User: The target is ADP-ribose pyrophosphatase from Thermotogae.

Target sequence: MLIGVIFLRTKSHYAVVRGLLIRQGRVLLVKHEHKDRSSFWCLPGGLVEEGETIKQALVREIKEETHLDAVPDELVFVQEFLKEKVLELIFLCRVFSGEAKIGTDPDNPGQPVLTDLAWKFFEELPVLNVKPNRLIQMLVDSGTDALSLAQFTEVLSKDT

Starting minibinder sequence: SLEDEEDMAVVRAFFRKRAGLVEEVRAAARAGSRAAFARARKKLLNETIKEYAKLKGEGASQALVDKLIIKFRELVGKAKARLDEEVRKQQQ

This is the structural model for those sequences.
Amino acid sequence: MLIGVIFLRTKSHYAVVRGLLIRQGRVLLVKHEHKDRSSFWCLPGGLVEEGETIKQALVREIKEETHLDAVPDELVFVQEFLKEKVLELIFLCRVFSGEAKIGTDPDNPGQPVLTDLAWKFFEELPVLNVKPNRLIQMLVDSGTDALSLAQFTEVLSKDT
Amino acid sequence: SLEDEEDMAVVRAFFRKRAGLVEEVRAAARAGSRAAFARARKKLLNETIKEYAKLKGEGASQALVDKLIIKFRELVGKAKARLDEEVRKQQQ
């Protein structure tokens, strides 16, 4: 039984955690640039590493990327990216402190580098190249009313 | 400041030229129709996004385009408050 559980732990998906930080109708985004100077925006976050909980990973990633001390609150969105083998978990972080400042330590050569940080209005997100996130589209369409609806739990699958 | 007044003159002119779309939002709110409000809001947002992109392409400051979005939020926010009130009345 325990051996069967161990063998069933062969991972087919990586867990990615992201934080939704909102202030005065603006959401915190970070910008990544590829070597060819193309770029995209996304919520701060990253991979859940061995030995940490999902919320511990979120606190660490937000601190690394933005210098903010954030308190994870509700899970508001879950997305599955089958091709990328990623399960993305998005937490609302109502309480955070410090001065948001771009992080200086992208970890992996050949990967996009972190180059900017900004507070963006929900309404301006369509003008930006924001990496796929159904929650972002809901925020554009409905503002903070989307968060009230998300509190009733919606599990999204993008596989279809 | 003079820059702020000039920026707001541009912003006000944009929404004045699209007064019909603004009125669609307000009318949907007065009718207590969430579906009509969502449709009207989306039309106005799409025009606002187009103006945002146009202004940035012409070298406009972030301050100007922020004021454009703030004005959109102000107009829609007032209408949304009216919508919620009217929907509440319809449920009584």

Advisor: Every structure and outcome here is a computed prediction, untested by experiment.

User: Is the binder's F72E/R73K variant predicted to bind more strongly or more weakly than the starting design?

Advisor: Much more weakly. In the starting design, the binder's third helix rests F72 against target E123, while R73 lies along target F121 and forms a salt bridge with E123. The variant has no reliable bound structure. A new glutamate could repel E123, and lysine lacks arginine's flat, stacking tip, but the two effects can't be separated. The starting design remains the baseline.

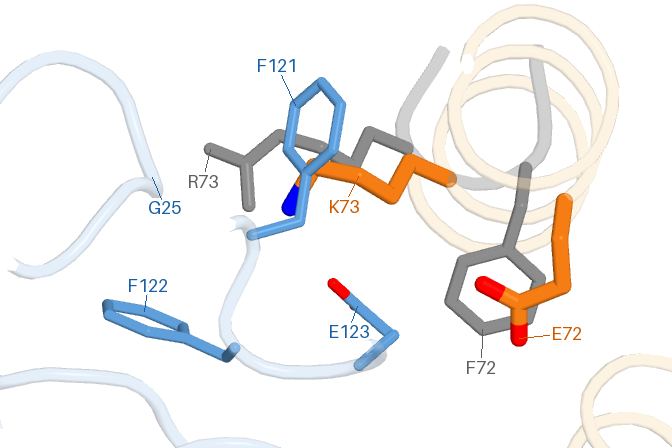
F72E/R73K beside target G25, F121, F122 and E123, with old side chains gray, new ones orange and target residues blue. These views use one predicted model apiece and draw its polar contacts as dashes; the text goes by what most predictions agree on, which may be fewer bonds.

User: Tell me if I69F compromises predicted binding.

Advisor: Yes, severely, so it is dropped. Binder I69, on the third helix, fits against target F121 and E123. With phenylalanine there, the binder finds no convincing placement. Both side chains are hydrophobic, so the likely problem is shape: a rigid ring needs more room than isoleucine.

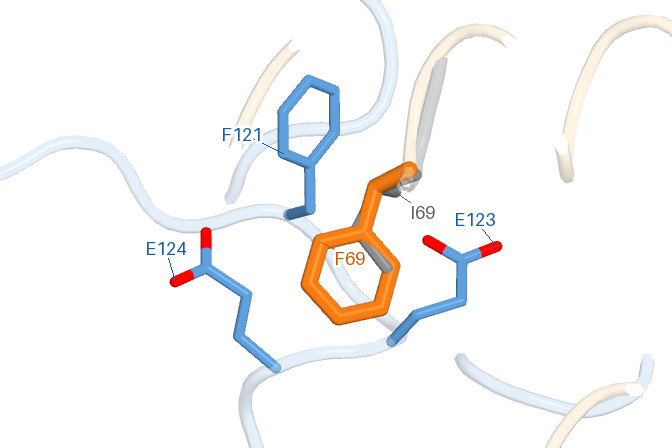
I69F with target F121, E123 and E124.

User: What impact does R41E have on computed binding strength?

Advisor: It decreases sharply, and the baseline stands. From the second helix, binder R41 makes a salt bridge with target E123 and hydrogen bonds to the backbone of target V140 and D141. Glutamate can't donate those bonds and brings negative charge to an acidic patch, which may be why no dependable complex emerges.

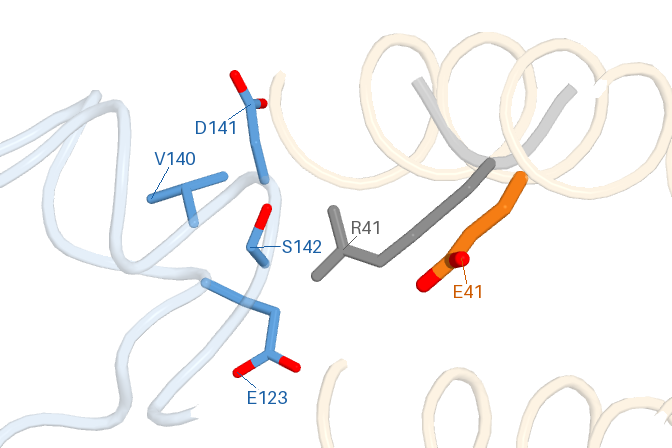
R41E with target E123, V140, D141 and S142.

User: Is the I49Y/R73N variant expected to outperform the baseline at binding?

Advisor: No, it underperforms badly and is discarded. Binder I49, on the second helix, touches target P126, and R73 spans target F121 and E123. The variant's position on the target is uncertain. Tyrosine may crowd the proline, and asparagine is short and uncharged, so it can't reproduce the salt bridge. Either could be responsible.

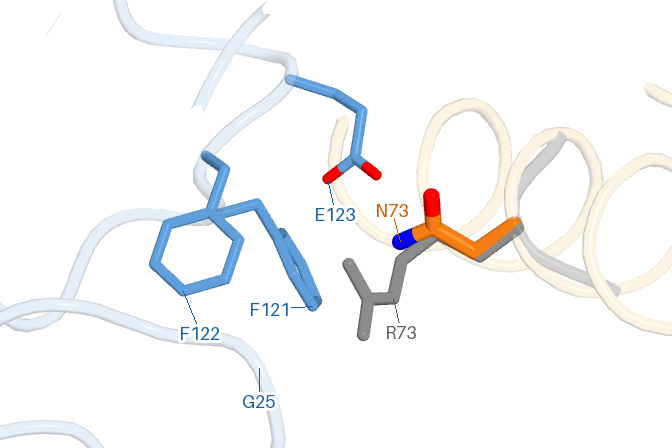
R73N with target G25, F121, F122 and E123, the variant overlaid on the earlier design's pose.

User: Up, down or flat: predicted binding after D66Y?

Advisor: Flat, so D66 stays. On the binder's third helix, this aspartate forms a salt bridge with target R26 and touches F121, but also sits near the like-charged E124. Tyrosine gives up the R26 and F121 contacts and leans on E124 instead. Relief from repulsion plausibly offsets what is lost.

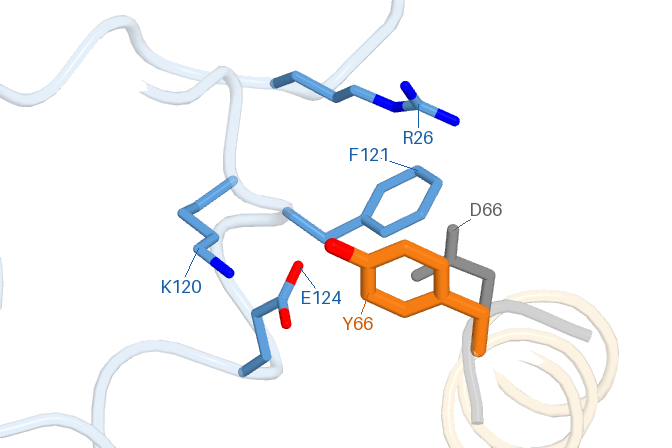
D66Y with target R26, K120, F121 and E124.

User: Pick the word for the K80E variant's modelled binding: stronger or weaker?

Advisor: Neither; it is about equal, and the baseline is unchanged. Binder K80, on the third helix, pairs with target D145, whereas glutamate finds no lasting partner. The binder also loses R41's salt bridge to target E123 and I49's contact with P126, while R73 gains a hydrogen bond to the backbone of target G25. Since even charge reversal is tolerated, the D145 pairing appears dispensable.

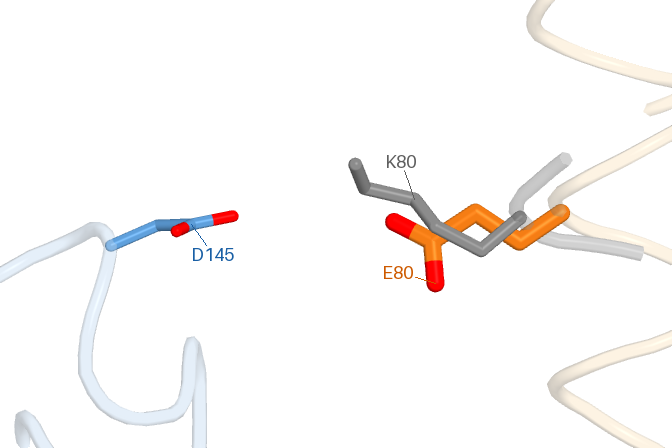
K80E with target D145.

User: Does A29G compromise binding in the predictions?

Advisor: It doesn't; it strengthens it, and this variant becomes the baseline. Position 29 lies on the binder's first helix, where neither alanine nor glycine keeps contact with the target. The contacts don't explain the gain, and glycine usually destabilizes helices, so this offers no general rule.

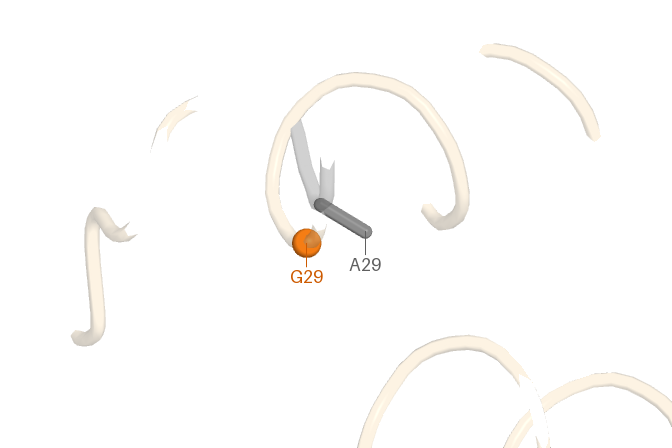
A29G, with no target residue near enough to be drawn.

User: Identify the impact of R41A/L45E on predicted binding strength.

Advisor: It falls steeply, and neither mutation is kept. Binder R41 reaches target E123 and the V140 and D141 backbone, while L45, a helical turn away, rests against E123. No trustworthy binding mode remains. Alanine removes the hydrogen bond donors and glutamate puts acid beside acid, though their individual costs are unknown.

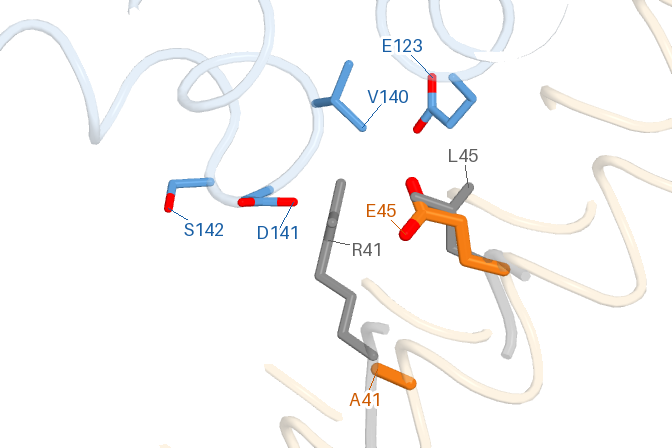
R41A/L45E with target E123, V140, D141 and S142.

User: Does the R41V variant outperform the baseline in computed binding?

Advisor: No, it does far worse and is set aside, with no well-defined complex. Valine adds no negative charge, so repulsion alone can't account for the results at binder position 41. Glutamate, alanine and valine all lack arginine's reach and its ability to donate hydrogen bonds to the backbone of target V140 and D141, which suggests these features matter.

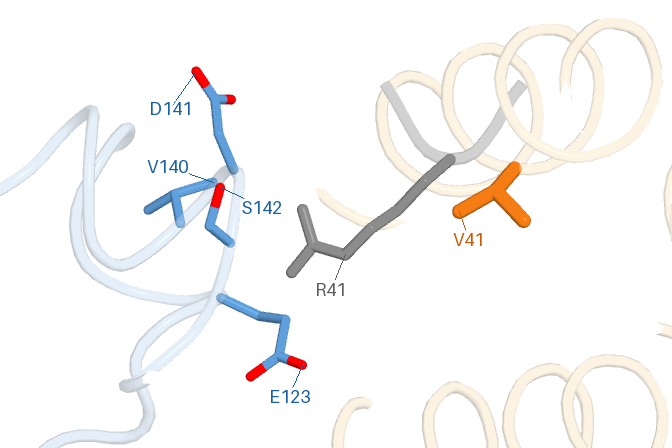
R41V with target E123, V140, D141 and S142.

User: Is predicted binding up, down or flat after I49E/I70V?

Advisor: Down, so the baseline holds. In that design, binder I49 touches target V127; the glutamate touches neighboring P126 instead. On the third helix, position 70 meets target F121 as either isoleucine or valine. A charge against a nonpolar patch may be costly, as may a smaller side chain against the ring, and this variant can't distinguish them.

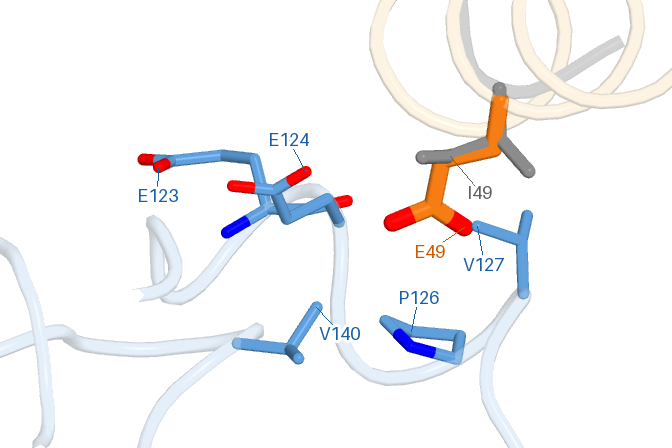
I49E with target E123, E124, P126, V127 and V140.

User: Stronger or weaker: how is the F72M variant expected to bind?

Advisor: Weaker, and F72 stays. Methionine still lies against target E123, but binder R41 loses its salt bridge to that residue, while R73 picks up a hydrogen bond to the target's G25 backbone. A flexible chain may support E123 less well than a flat ring. K80E shows these same shifts without a predicted penalty, so they aren't a sufficient explanation.

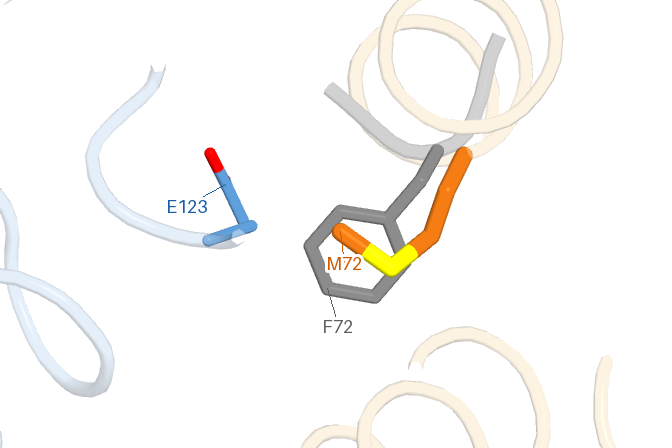
F72M with target E123.

User: Tell me whether F72Y compromises modelled binding.

Advisor: Yes, it does, and it isn't kept. The ring still meets target E123. However, binder R41 moves its salt bridge from target E123 to D141 and loses its hydrogen bond to the D141 backbone, and binder K80 releases target D145. The added hydroxyl may disturb the local fit. Together with methionine, this suggests a preference for a plain, nonpolar ring.

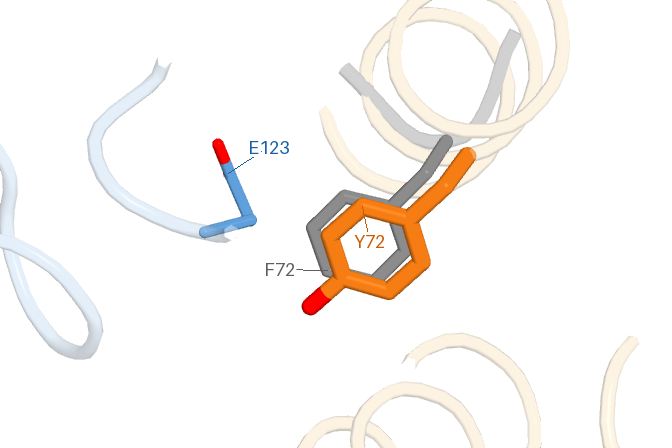
F72Y with target E123.

User: What does I49V/Y52W do to predicted binding strength?

Advisor: It drops greatly, leaving the baseline in place. On the binder's second helix, I49 touches target V127, and Y52 rests on V127 and E124 while hydrogen bonding to the latter. The variant can't be placed on the target with confidence. Tryptophan may be too bulky and valine may leave a gap, but neither is tested alone.

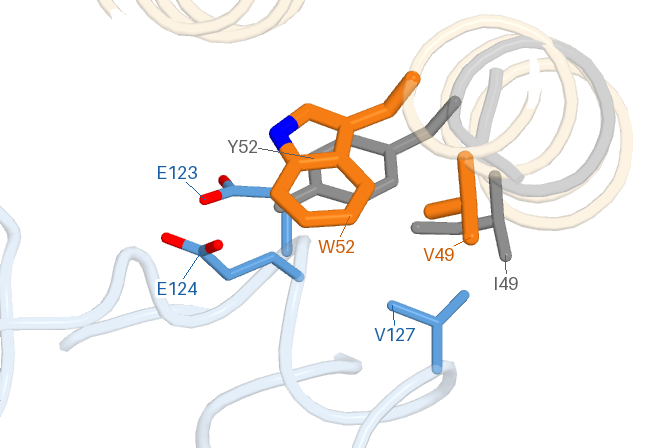
I49V/Y52W with target E123, E124 and V127.

User: Is the V22A/Y52I variant predicted to outperform the baseline?

Advisor: Yes, by a wide margin, and it becomes the baseline, retaining A29G. Position 22, on the binder's first helix, has no persistent target contact before or after. I52 gives up tyrosine's hydrogen bond to target E124 but nestles against E123, E124 and V127. Along the same helix, binder K42 gains a salt bridge with target D141, L45 reaches V140, and A53 meets V127. The salt bridges from binder R41 to target E123 and from K80 to D145 disappear.

A smaller side chain at 52 may let the second helix settle closer, although an indirect contribution from V22A can't be excluded.

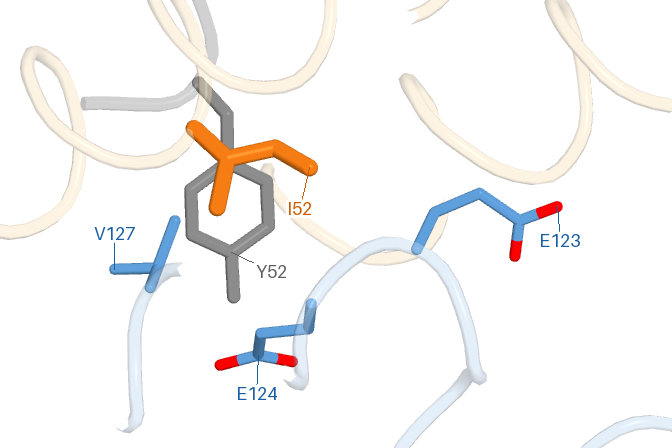
Y52I with target E123, E124 and V127.

User: Up, down or flat: computed binding after L45K/Q62R?

Advisor: Far down, so both are dropped. Binder L45 touches target E123 and V140; lysine keeps V140 and forms a salt bridge with D141. Binder Q62, on the third helix, hydrogen bonds to target K120 and E124; arginine pairs with E124 but brings positive charge near K120. Meanwhile, binder K42 loses target D141, I52 loses E124, and A53 loses V127. The new salt bridges apparently don't make up for the disturbed fit.

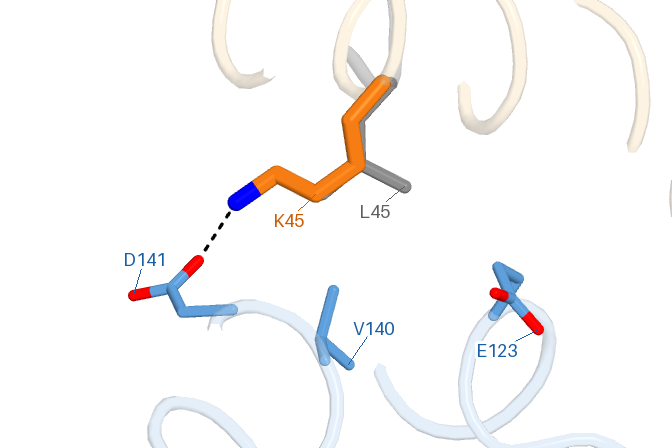
L45K with target E123, V140 and D141.

User: With Q62R alone, is predicted binding stronger or weaker than the baseline's?

Advisor: Much weaker, so Q62 stays. Arginine loses glutamine's hydrogen bonds and sits near target K120, this time without pairing with E124. Binder I52 comes away from target E123 and E124, and A53 from V127, although K80 regains target D145. A neutral amide, which both donates and accepts hydrogen bonds, seems better suited between opposite charges. Q62R suffices for a large loss, so L45K's own effect remains unknown.

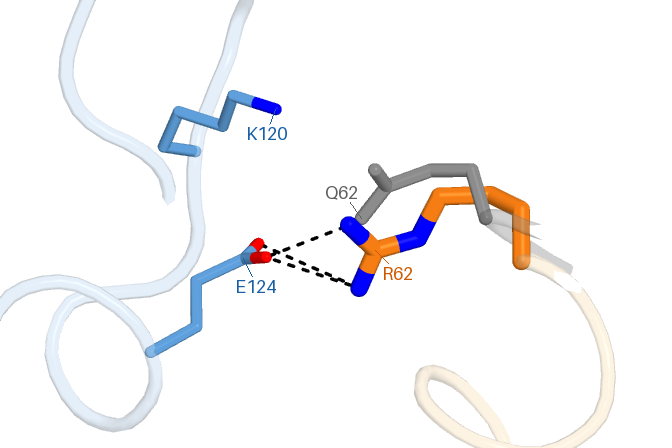
Q62R with target K120 and E124.

User: Is I52R/D66M expected to compromise binding?

Advisor: Yes, heavily, and the baseline stands. Binder I52 fits against target E123, E124 and V127, while D66 touches F121 and lies near E124. The variant yields no credible bound arrangement. Arginine might seem a match for those glutamates, but its length could spoil the close fit. Methionine might also contribute.

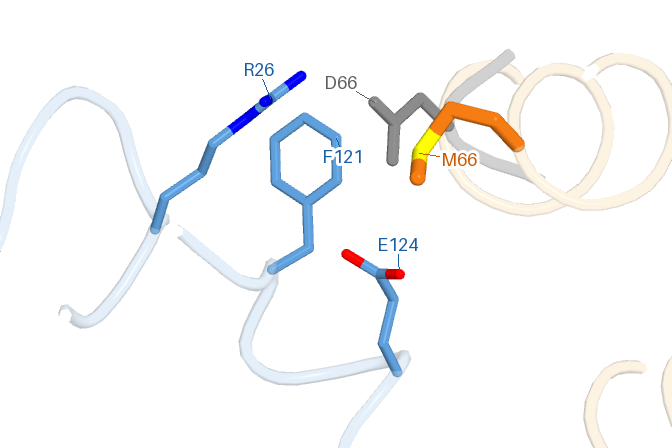
D66M with target R26, F121 and E124.

User: Identify the impact of D66I on modelled binding strength.

Advisor: It decreases substantially, so D66 is retained. Isoleucine keeps the contact with target F121 and removes the like-charge pairing with E124, which binder I69 now touches. Yet binder I52 loses target E123 and E124, and K42 loses D141. Tyrosine is tolerated at 66 on the starting design, so the charge itself may not be essential. Isoleucine's branched shape, or the altered fit of this baseline, may be the issue.

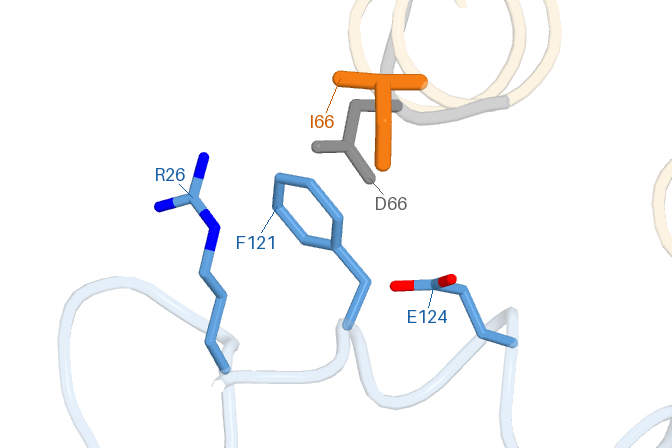
D66I with target R26, F121 and E124.

User: Which design is best overall, and what does this target want from a binder?

Advisor: The best is V22A/A29G/Y52I, with a confidently modelled interface and much stronger predicted binding than the starting design.

Final sequence: SLEDEEDMAVVRAFFRKRAGLAEEVRAAGRAGSRAAFARARKKLLNETIKEIAKLKGEGASQALVDKLIIKFRELVGKAKARLDEEVRKQQQ

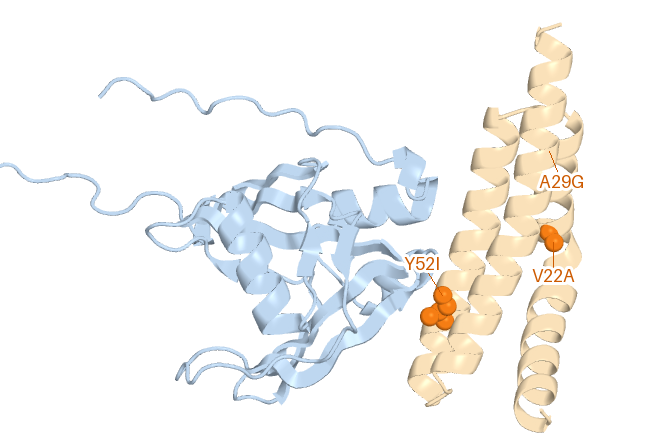
The final complex, with the target pale blue, the binder pale orange and side chains that differ from the start as orange spheres.

The predictions favor a close fit of the binder's second and third helices around target F121, E123, E124, P126 and V127, extending to V140 and D141. On the second helix, they favor arginine at 41 for hydrogen bonds to the target backbone, and compact nonpolar side chains at L45, I49, I52 and A53, though the evidence for these comes from contacts and paired mutations. Binder K42 and K56 add salt bridges to target D141 and E124.

On the third helix, they favor neutral Q62 between target K120 and E124, isoleucines at 69 and 70 against F121, and phenylalanine at 72 against E123. Binder R73 lies across F121, pairs with E123 and hydrogen bonds to the G25 backbone. D66 is worth keeping despite its acidic neighbor, while K80's charge appears optional.

The predictions argue against replacing R41 or F72, and against phenylalanine at 69, arginine at 62 or isoleucine at 66. Although this surface is acidic, added positive charge is no shortcut: the favored design gives up some salt bridges and gains nonpolar contact.